The target is a bacterial DUF2096 domain-containing protein.

Target sequence: MTTTEKKSSYELLEKYGACWTVLTAMEVDLMKKGVLIPTAILKELEVAHIKISSGCFSTCETHCSLSKIEGGLISIATKYGDDYLEHWYELLGQAMQGKVDLEKISNIPLLKPVETSCSFLECVC

Starting nanobody, numbered sequentially along the chain: EVQLVESGGGLVQPGGSLTLSCAASGFPVFFHATAWYRQAPGKKRELVAGIRPSGRTEYMDSVKGRFTISRDNAKNSVYLQMNSLRAEDTAVYYCARNYGYRVRPDRVDHWGQGTLVTVSS

Structure prediction before any mutation:
């Protein structure tokens, strides 16, 4: 893996950390509305946190965790209408551009990966 | 780096079927609205089908019932299944990513290179 490929993978994981924080804020907002969040989604949020913060997992592994979290949350959140969904997806887009101001959205700290030389696990999605 | 790579175009007879694929990289495909556009020679590029992050789909009238857009989150890909193809479906088909949740031509922030579909006897 070249230095350029390693940097590109780290940059994507960094953006995934911001996306994790947005999804966690969305989960918290749903809980404030009185929604019971399935344990499987809460566990996958925890798994994604570990995958991102450790820096030892491939972007493919983190992608799969984010897909499960997003899919679970959107199936619940659909009943609150398109404007509610648009709010969260615009924040996810901003997170992918490195432009999100998470302090104005929630009290959830930005999740950043550490730079390590660990082995990447093969994607099993 | 954001990339959208279309494939699956080709020559097909009227009434035939074809599946176009759009492989996305550099972003999770399920975070953005994605759409297929087409452009025939001498015509404007037009929206064919779109899919929102929620999975909600939309189609132009002339393809409704014949074309199906779908998304595979694990493969980070979007597909266009084209059935009952007609000569007027001949065009270069482009995969496009929207900024935001909704499918809007004025909010496309990335285009693929396109794949040619020719419907001819």
């Amino acid at each position: 893996m070249t230095t350029t490929e390693k940097k590109s993978s780290y940059e994507l994981l960094e953006k995934y950390g911001a996306c994790w924080t947005v999804l966690t804020a969305m989960e918290v907002d749903l809980m404030k509305k009185g929604v019971l969040i399935p344990t499987a989604i809460l566990k996958e949020l925890e798994v994604a946190h570990i995958k991102i913060s450790s820096g030892c997992f491939s972007t493919c592994e983190t992608h799969c965790s984010l897909s499960k979290i997003e899919g679970g949350l959107i199936s619940i959140a659909t009943k609150y209408g398109d404007d509610y969904l648009e709010h969260w997806y615009e924040l996810l887009g901003q997170a992918m551009q490195g432009k999100v101001d998470l302090e104005k959205i929630s009290n959830i700290p930005l999740l950043k990966p550490v730079e390590t030389s660990c082995s990447f696990l093969e994607c099993v999605c | 780096e954001v990339q959208l790579v279309e494939s699956g175009g080709g020559l097909v007879q009227p009434g035939g079927s074809l599946t176009l694929s759009c492989a996305a990289s550099g972003f999770p495909v399920f975070f953005h609205a994605t759409a297929w556009y087409r452009q025939a020679p001498g015509k404007k590029r037009e929206l064919v089908a779109g899919i929102r992050p929620s999975g909600r789909t939309e189609y132009m009238d002339s393809v409704k019932g014949r074309f199906t857009i779908s998304r595979d989150n694990a493969k980070n890909s979007v597909y266009l299944q084209m059935n009952s193809l007609r000569a007027e479906d001949t065009a270069v088909y482009y995969c496009a990513r929207n900024y935001g949740y909704r499918v809007r031509p004025d909010r496309v922030d990335h285009w693929g290179q396109g794949t040619l579909v020719t419907v001819s006897s």

All structures and binding outcomes here come from prediction, not measurement.

## Mutant 1: F31I

With F31I, predicted binding improves, and this mutant becomes the incumbent, the best design so far and the base for further edits. In the binder's CDR1 loop, Phe31 lies against the target's Cys19, Glu70 and Leu92. The smaller, branched isoleucine keeps Leu92 and trades the other two for Met96. In CDR3, the binder's Tyr99 also gains a hydrogen bond to the backbone of target Gln94. The benefit may come from a good match between aliphatic side chains, or from a small shift in how the binder sits.

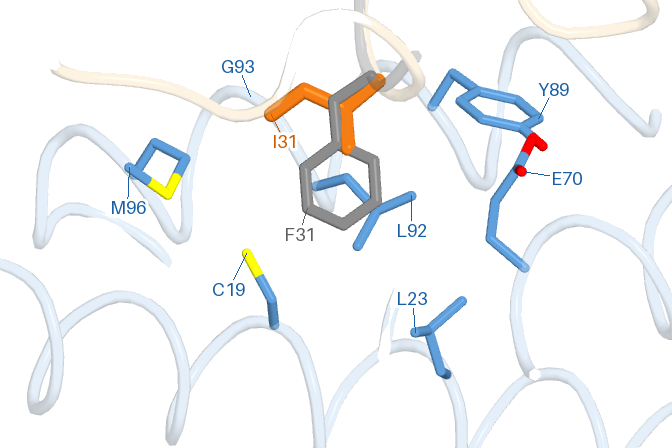
F31I is shown with the old side chain in gray, the new one in orange, and target residues, including Cys19, Glu70, Leu92 and Met96, in blue. The close-ups each come from a single predicted structure, whose polar contacts are dashed; the text follows the consensus of the predictions, so the two can differ.

## Mutant 2: S54D

The S54D mutant is predicted to bind about as tightly as the incumbent, so the edit is not kept. Ser54, in the binder's CDR2, touches target Ile74. Aspartate meets target Leu85 instead and brings its negative charge near target Asp82. Meanwhile, the binder's Arg56 gains a salt bridge to that same Asp82, so repulsion and attraction may roughly cancel.

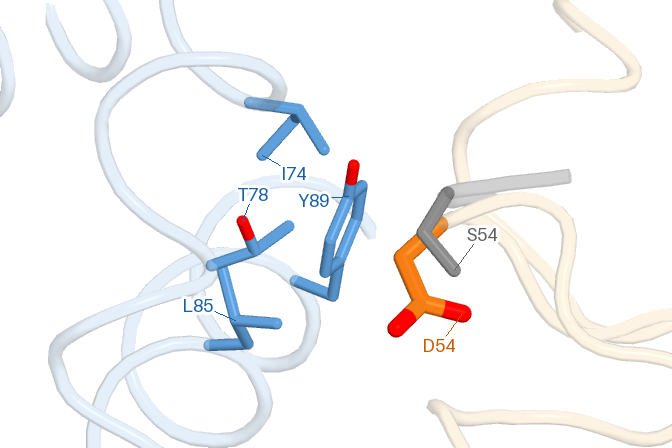
S54D is shown beside target Ile74, Thr78, Leu85 and Tyr89.

## Mutant 3: F30H

F30H in the binder is expected to lower affinity sharply, and the incumbent stays. Phe30, in CDR1, rests on a helical patch formed by the target's His63, Leu66, Ser67 and Glu70. With histidine there, the binder cannot be placed reliably, so its new contacts are unknown. A smaller, more polar ring probably covers this patch less well and costs more to pull out of water.

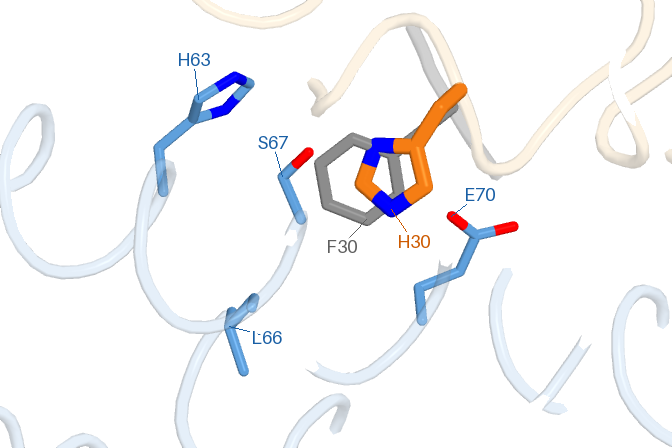
F30H is overlaid on the incumbent's pose, with target His63, Leu66, Ser67 and Glu70.

## Mutant 4: F30Y+R107K

The F30Y+R107K mutant may well bind far less tightly than the incumbent, according to the prediction, and is set aside. In the incumbent, Phe30 covers its helical patch and Arg107, in CDR3, forms a salt bridge with target Glu90. The mutant yields no trustworthy model of the complex. Tyrosine's hydroxyl may lack room, or lysine may pair less well than arginine, but the two effects cannot be separated.

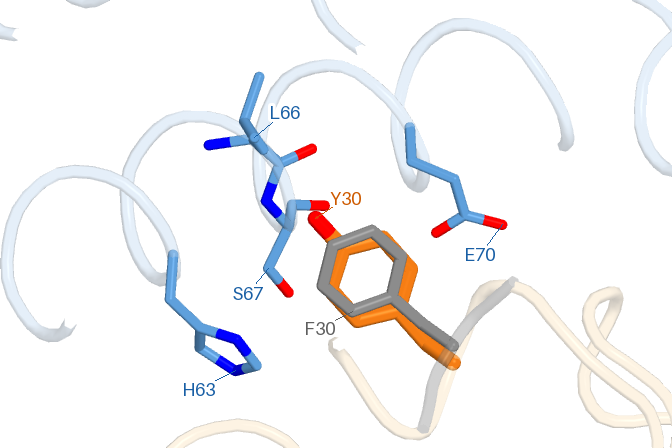
F30Y is overlaid on the incumbent's pose, facing target His63, Leu66, Ser67 and Glu70.

## Mutant 5: F30H+Y99Q

With F30H+Y99Q, modelled binding weakens greatly, and neither edit is kept. The binder's Tyr99 lies against target Glu90 and Gly93 and hydrogen-bonds to the backbone of Glu90 and Gln94. What glutamine does there is unclear, because the mutant's position on the target is uncertain. F30H causes a large loss by itself, so this result says little about Y99Q.

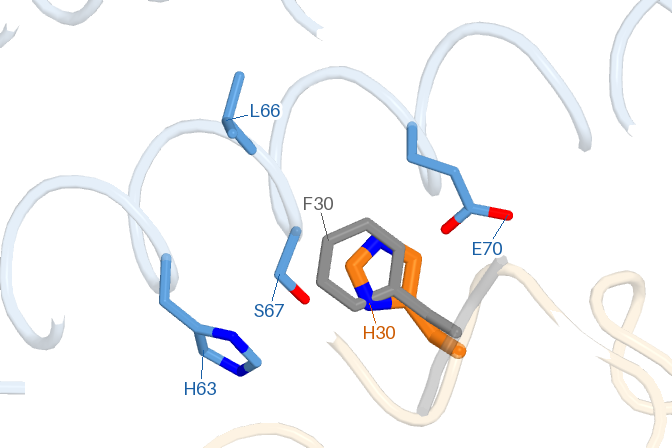
F30H is shown in the incumbent's pose, next to target His63, Leu66, Ser67 and Glu70.

## Mutant 6: H32F+S54D

The complex with the H32F+S54D mutant is predicted to be tighter than that with the incumbent, and both edits are carried forward. The binder's His32, in CDR1, only grazes target Gly93, whereas phenylalanine settles against both Gly93 and Met96. A helical glycine leaves an open surface that can suit a flat, nonpolar ring. The binder's Asp54 keeps serine's contact with target Ile74, though it sits near the like charge of Asp82.

Elsewhere, binder Arg56 and Arg102 gain salt bridges to target Asp82, while binder Tyr101 loses a hydrogen bond to it. Binder Tyr99 gives up its packing against target Glu90 and its bond to Gln94. Since S54D alone changes little, H32F is the likelier source of the gain, although the edits may cooperate.

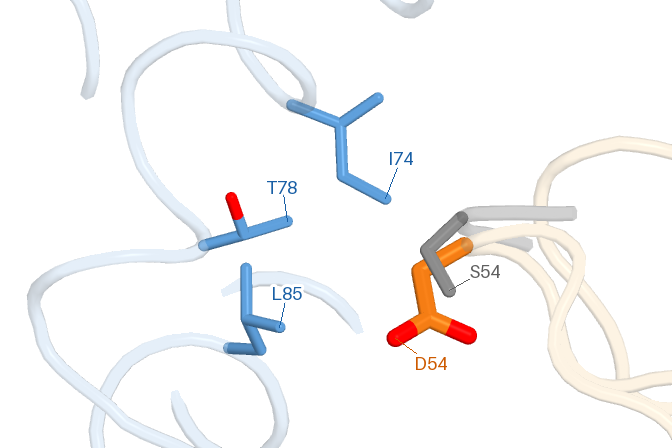
S54D is shown with target Ile74, Thr78 and Leu85.

## Mutant 7: F30G

F30G is expected to lower affinity by a wide margin, leaving the incumbent in place. Glycine removes the whole side chain that covers target His63, Leu66, Ser67 and Glu70, and no dependable binding arrangement emerges. Lost packing is a likely cause, and a more flexible CDR1 may add to the cost.

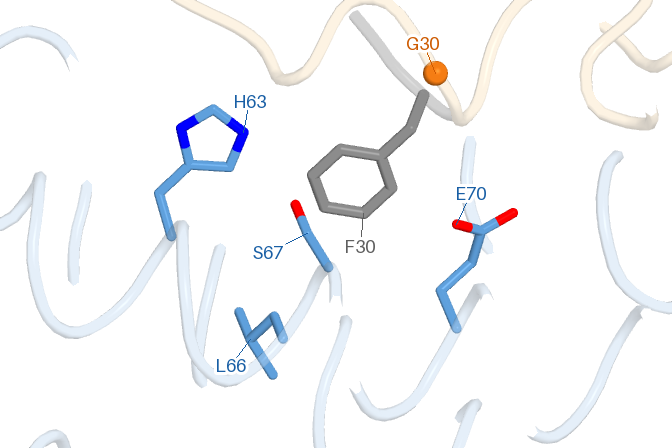
F30G is shown against target His63, Leu66, Ser67 and Glu70.

## Mutant 8: G26R+I31F+T34S

As modelled, the G26R+I31F+T34S mutant binds more tightly than the incumbent and replaces it. All three edits lie in CDR1. Gly26 barely reaches target Leu12 and Met96, but arginine lies along target Ser8 and Leu12 and hydrogen-bonds to both the side chain and backbone of Ser8. The restored Phe31 keeps isoleucine's contacts with target Leu92 and Met96 and adds Cys19, Leu23, Leu66 and Glu70, a largely nonpolar pocket. Neither threonine nor serine at binder position 34 makes lasting contact with the target.

Binder Asp54 now also touches target Thr78, and binder Tyr99 and Tyr101 gain backbone-mediated hydrogen bonds with target Glu90 and Glu86, respectively. Binder Arg102 loses its bridge to target Asp82. No single edit can take the credit. Isoleucine outperforms phenylalanine in mutant 1, so the preference at position 31 may depend on its neighbours.

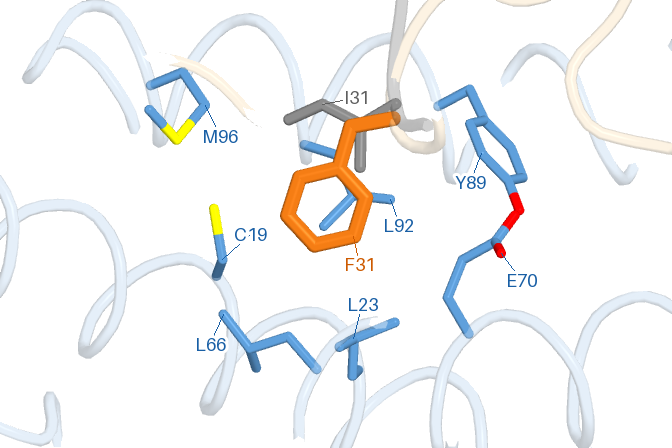
I31F is shown among target Cys19, Leu23, Leu66, Glu70, Tyr89, Leu92 and Met96.

## Mutant 9: P53L

With P53L, predicted binding falls steeply, and the edit is dropped. Pro53, in the binder's CDR2, sits against target Tyr89, while the leucine mutant has no convincing placement. Leucine is also nonpolar, so the loss suggests that proline's compact shape or its restraint on the backbone matters here.

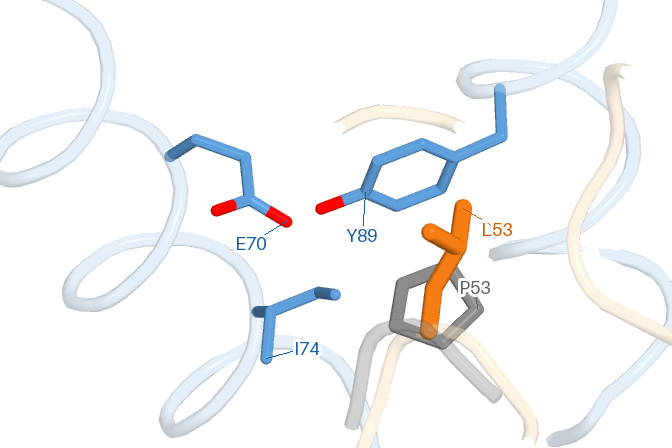
P53L is shown near target Glu70, Ile74 and Tyr89.

## Mutant 10: R56K+G100M

The complex with the R56K+G100M mutant is computed to be much weaker, and the incumbent stands. In CDR2, lysine keeps the charge of Arg56 but loses its salt bridge to target Asp82, perhaps through shorter reach. In CDR3, Gly100 skims target Glu86, Tyr89 and Glu90, and the bulkier methionine merely brushes the two glutamates.

Next door, binder Tyr99 and Tyr101 lose their hydrogen bonds to the target, and Tyr99 leaves target Gly93. Methionine may be disturbing the loop, but either edit could account for the loss.

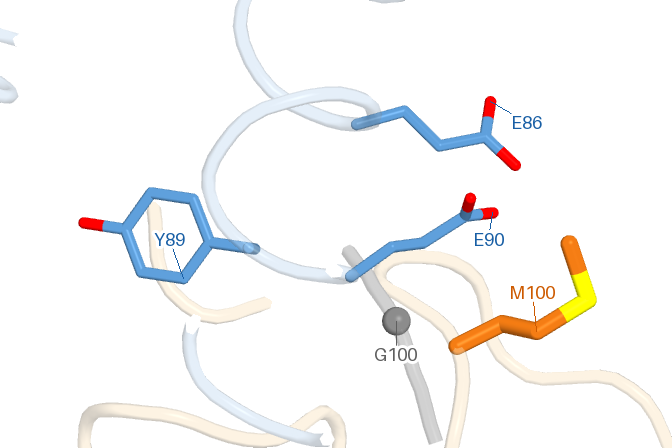
G100M is shown with target Glu86, Tyr89 and Glu90.

## Mutant 11: F30I+F31Y+Y101L

F30I+F31Y+Y101L is expected to reduce affinity greatly and is not adopted. Of the target patch under Phe30, isoleucine reaches only Glu70. Binder Tyr31 retains target Cys19, Glu70 and Leu92 but loses Leu23, Leu66 and Met96, possibly because a hydroxyl suits that nonpolar pocket poorly. In CDR3, Leu101 preserves tyrosine's contacts with target Asp82, Leu85, Glu86 and Tyr89.

The changes spread: binder Asp54 leaves target Ile74 and Thr78 and nears Asp82, and the binder's framework Asn73 loses its hydrogen bond to target His63. The contacts point toward the CDR1 edits, without proving Y101L harmless.

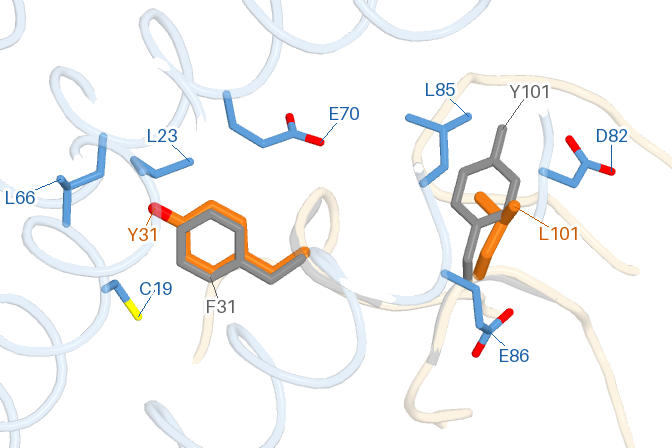
F31Y+Y101L is shown with target Cys19, Leu23, Leu66, Glu70, Asp82, Leu85 and Glu86.

## Mutant 12: P53H+R102N+D109Q

The P53H+R102N+D109Q mutant may well bind far more weakly than the incumbent, as predicted, and is discarded. The edits remove the proline that meets target Tyr89, a CDR3 arginine that bridges to target Asp83 and Glu86, and a CDR3 aspartate in faint contact with target Gln97. The resulting complex is too uncertain to read. The P53L result makes position 53 a suspect, though the other edits may contribute.

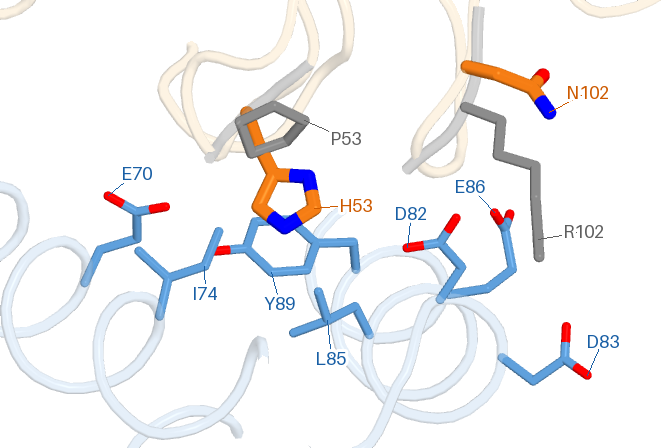
P53H+R102N is overlaid on the incumbent's pose, with target residues including Ile74, Asp82, Asp83, Glu86 and Tyr89.

## Mutant 13: R52N

With R52N, predicted binding holds about steady, and the incumbent keeps its arginine. Arg52, in CDR2, forms a salt bridge with target Asp82, whereas asparagine finds no stable partner on the target. Binder Arg102 also loses its contact with target Asp82 and its bridges to Asp83 and Glu86. The contacts do not explain why these losses cost so little, although exposed salt bridges often add little because water competes for the charges.

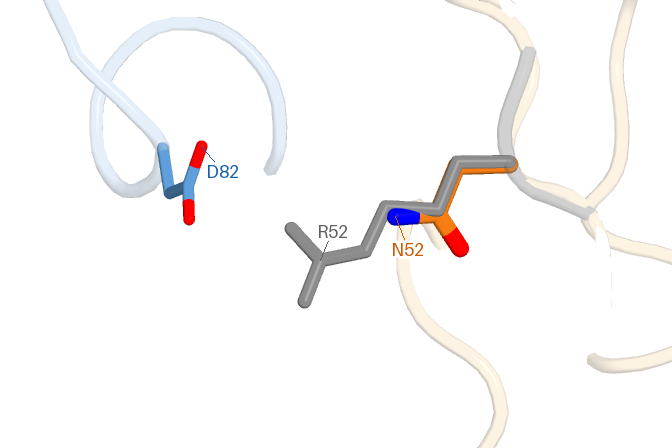
R52N is shown beside target Asp82.

## Mutant 14: Y99Q

The Y99Q mutant is modelled to bind about as tightly as the incumbent, which again stays. Binder Tyr99 hydrogen-bonds to the backbone of target Glu90 and leans on Gly93 and Gln97, while glutamine only brushes Gln97. These tyrosine contacts appear dispensable, which supports F30H as the main cause of the loss in mutant 5.

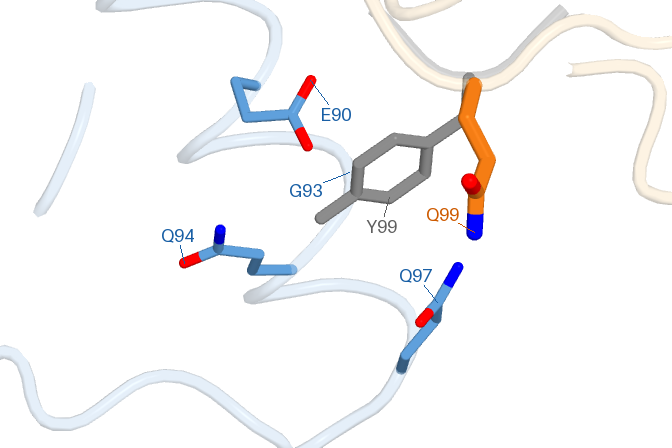
Y99Q is shown with target Glu90, Gly93, Gln94 and Gln97.

## Mutant 15: R26G+V29L+F32G

R26G+V29L+F32G is expected to lower affinity severely, and none of these CDR1 edits is kept. Gly26 gives up arginine's hydrogen bonds to target Ser8 and its close fit against Ser8 and Leu12. Gly32 loses the ring's contacts with target Gly93 and Met96 and only grazes Tyr89. Binder position 29 has no persistent target contact with either side chain. The two glycines probably drive the loss, through missing contacts or a looser loop, but their shares are unknown.

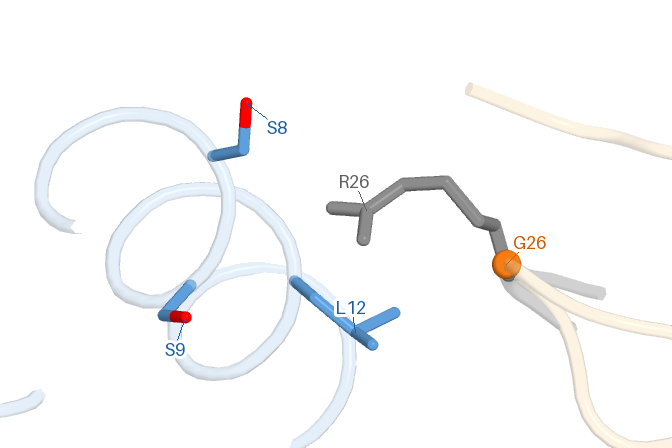
R26G is shown near target Ser8, Ser9 and Leu12.

## What the predictions favor

The best design is mutant 8, which carries G26R+H32F+T34S+S54D relative to the starting nanobody and is predicted to bind far better, with a confidently modelled interface.

Final sequence: EVQLVESGGGLVQPGGSLTLSCAASRFPVFFFASAWYRQAPGKKRELVAGIRPDGRTEYMDSVKGRFTISRDNAKNSVYLQMNSLRAEDTAVYYCARNYGYRVRPDRVDHWGQGTLVTVSS

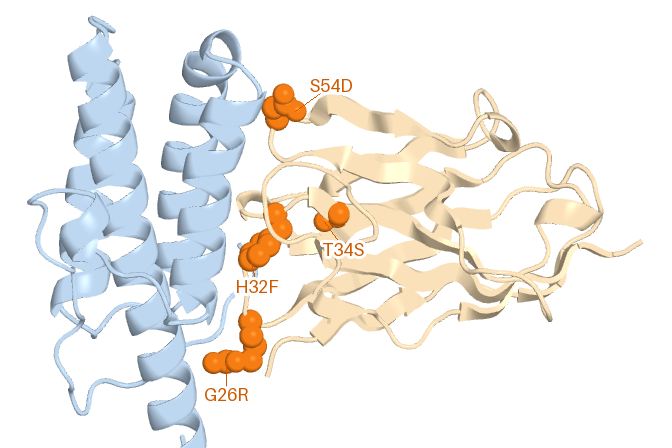
The final complex is shown with the target in pale blue, the binder in pale orange, and side chains that differ from the start as orange spheres.

The predictions favor a binder whose CDR1 lays nonpolar rings against the target's helices. Phe30 has the strongest support, since every mutant that replaces it fares far worse. Phe32 suits the surface at target Gly93 and Met96, and binder position 31 takes isoleucine or phenylalanine near target Leu92. Binder Arg26 extends the interface to target Ser8 and Leu12, though its contribution is never isolated. In CDR2, proline is favored at position 53, against target Tyr89.

Binder arginines face the target's acidic Asp82, Asp83, Glu86 and Glu90, but not every visible contact is needed: binder Arg52 and Tyr99 each tolerate an amide side chain. The changes to avoid are replacing Phe30 or Pro53 and, on the weaker evidence of combined edits, putting tyrosine at binder position 31, cutting positions 26 and 32 back to glycine, or pairing lysine at 56 with methionine at 100.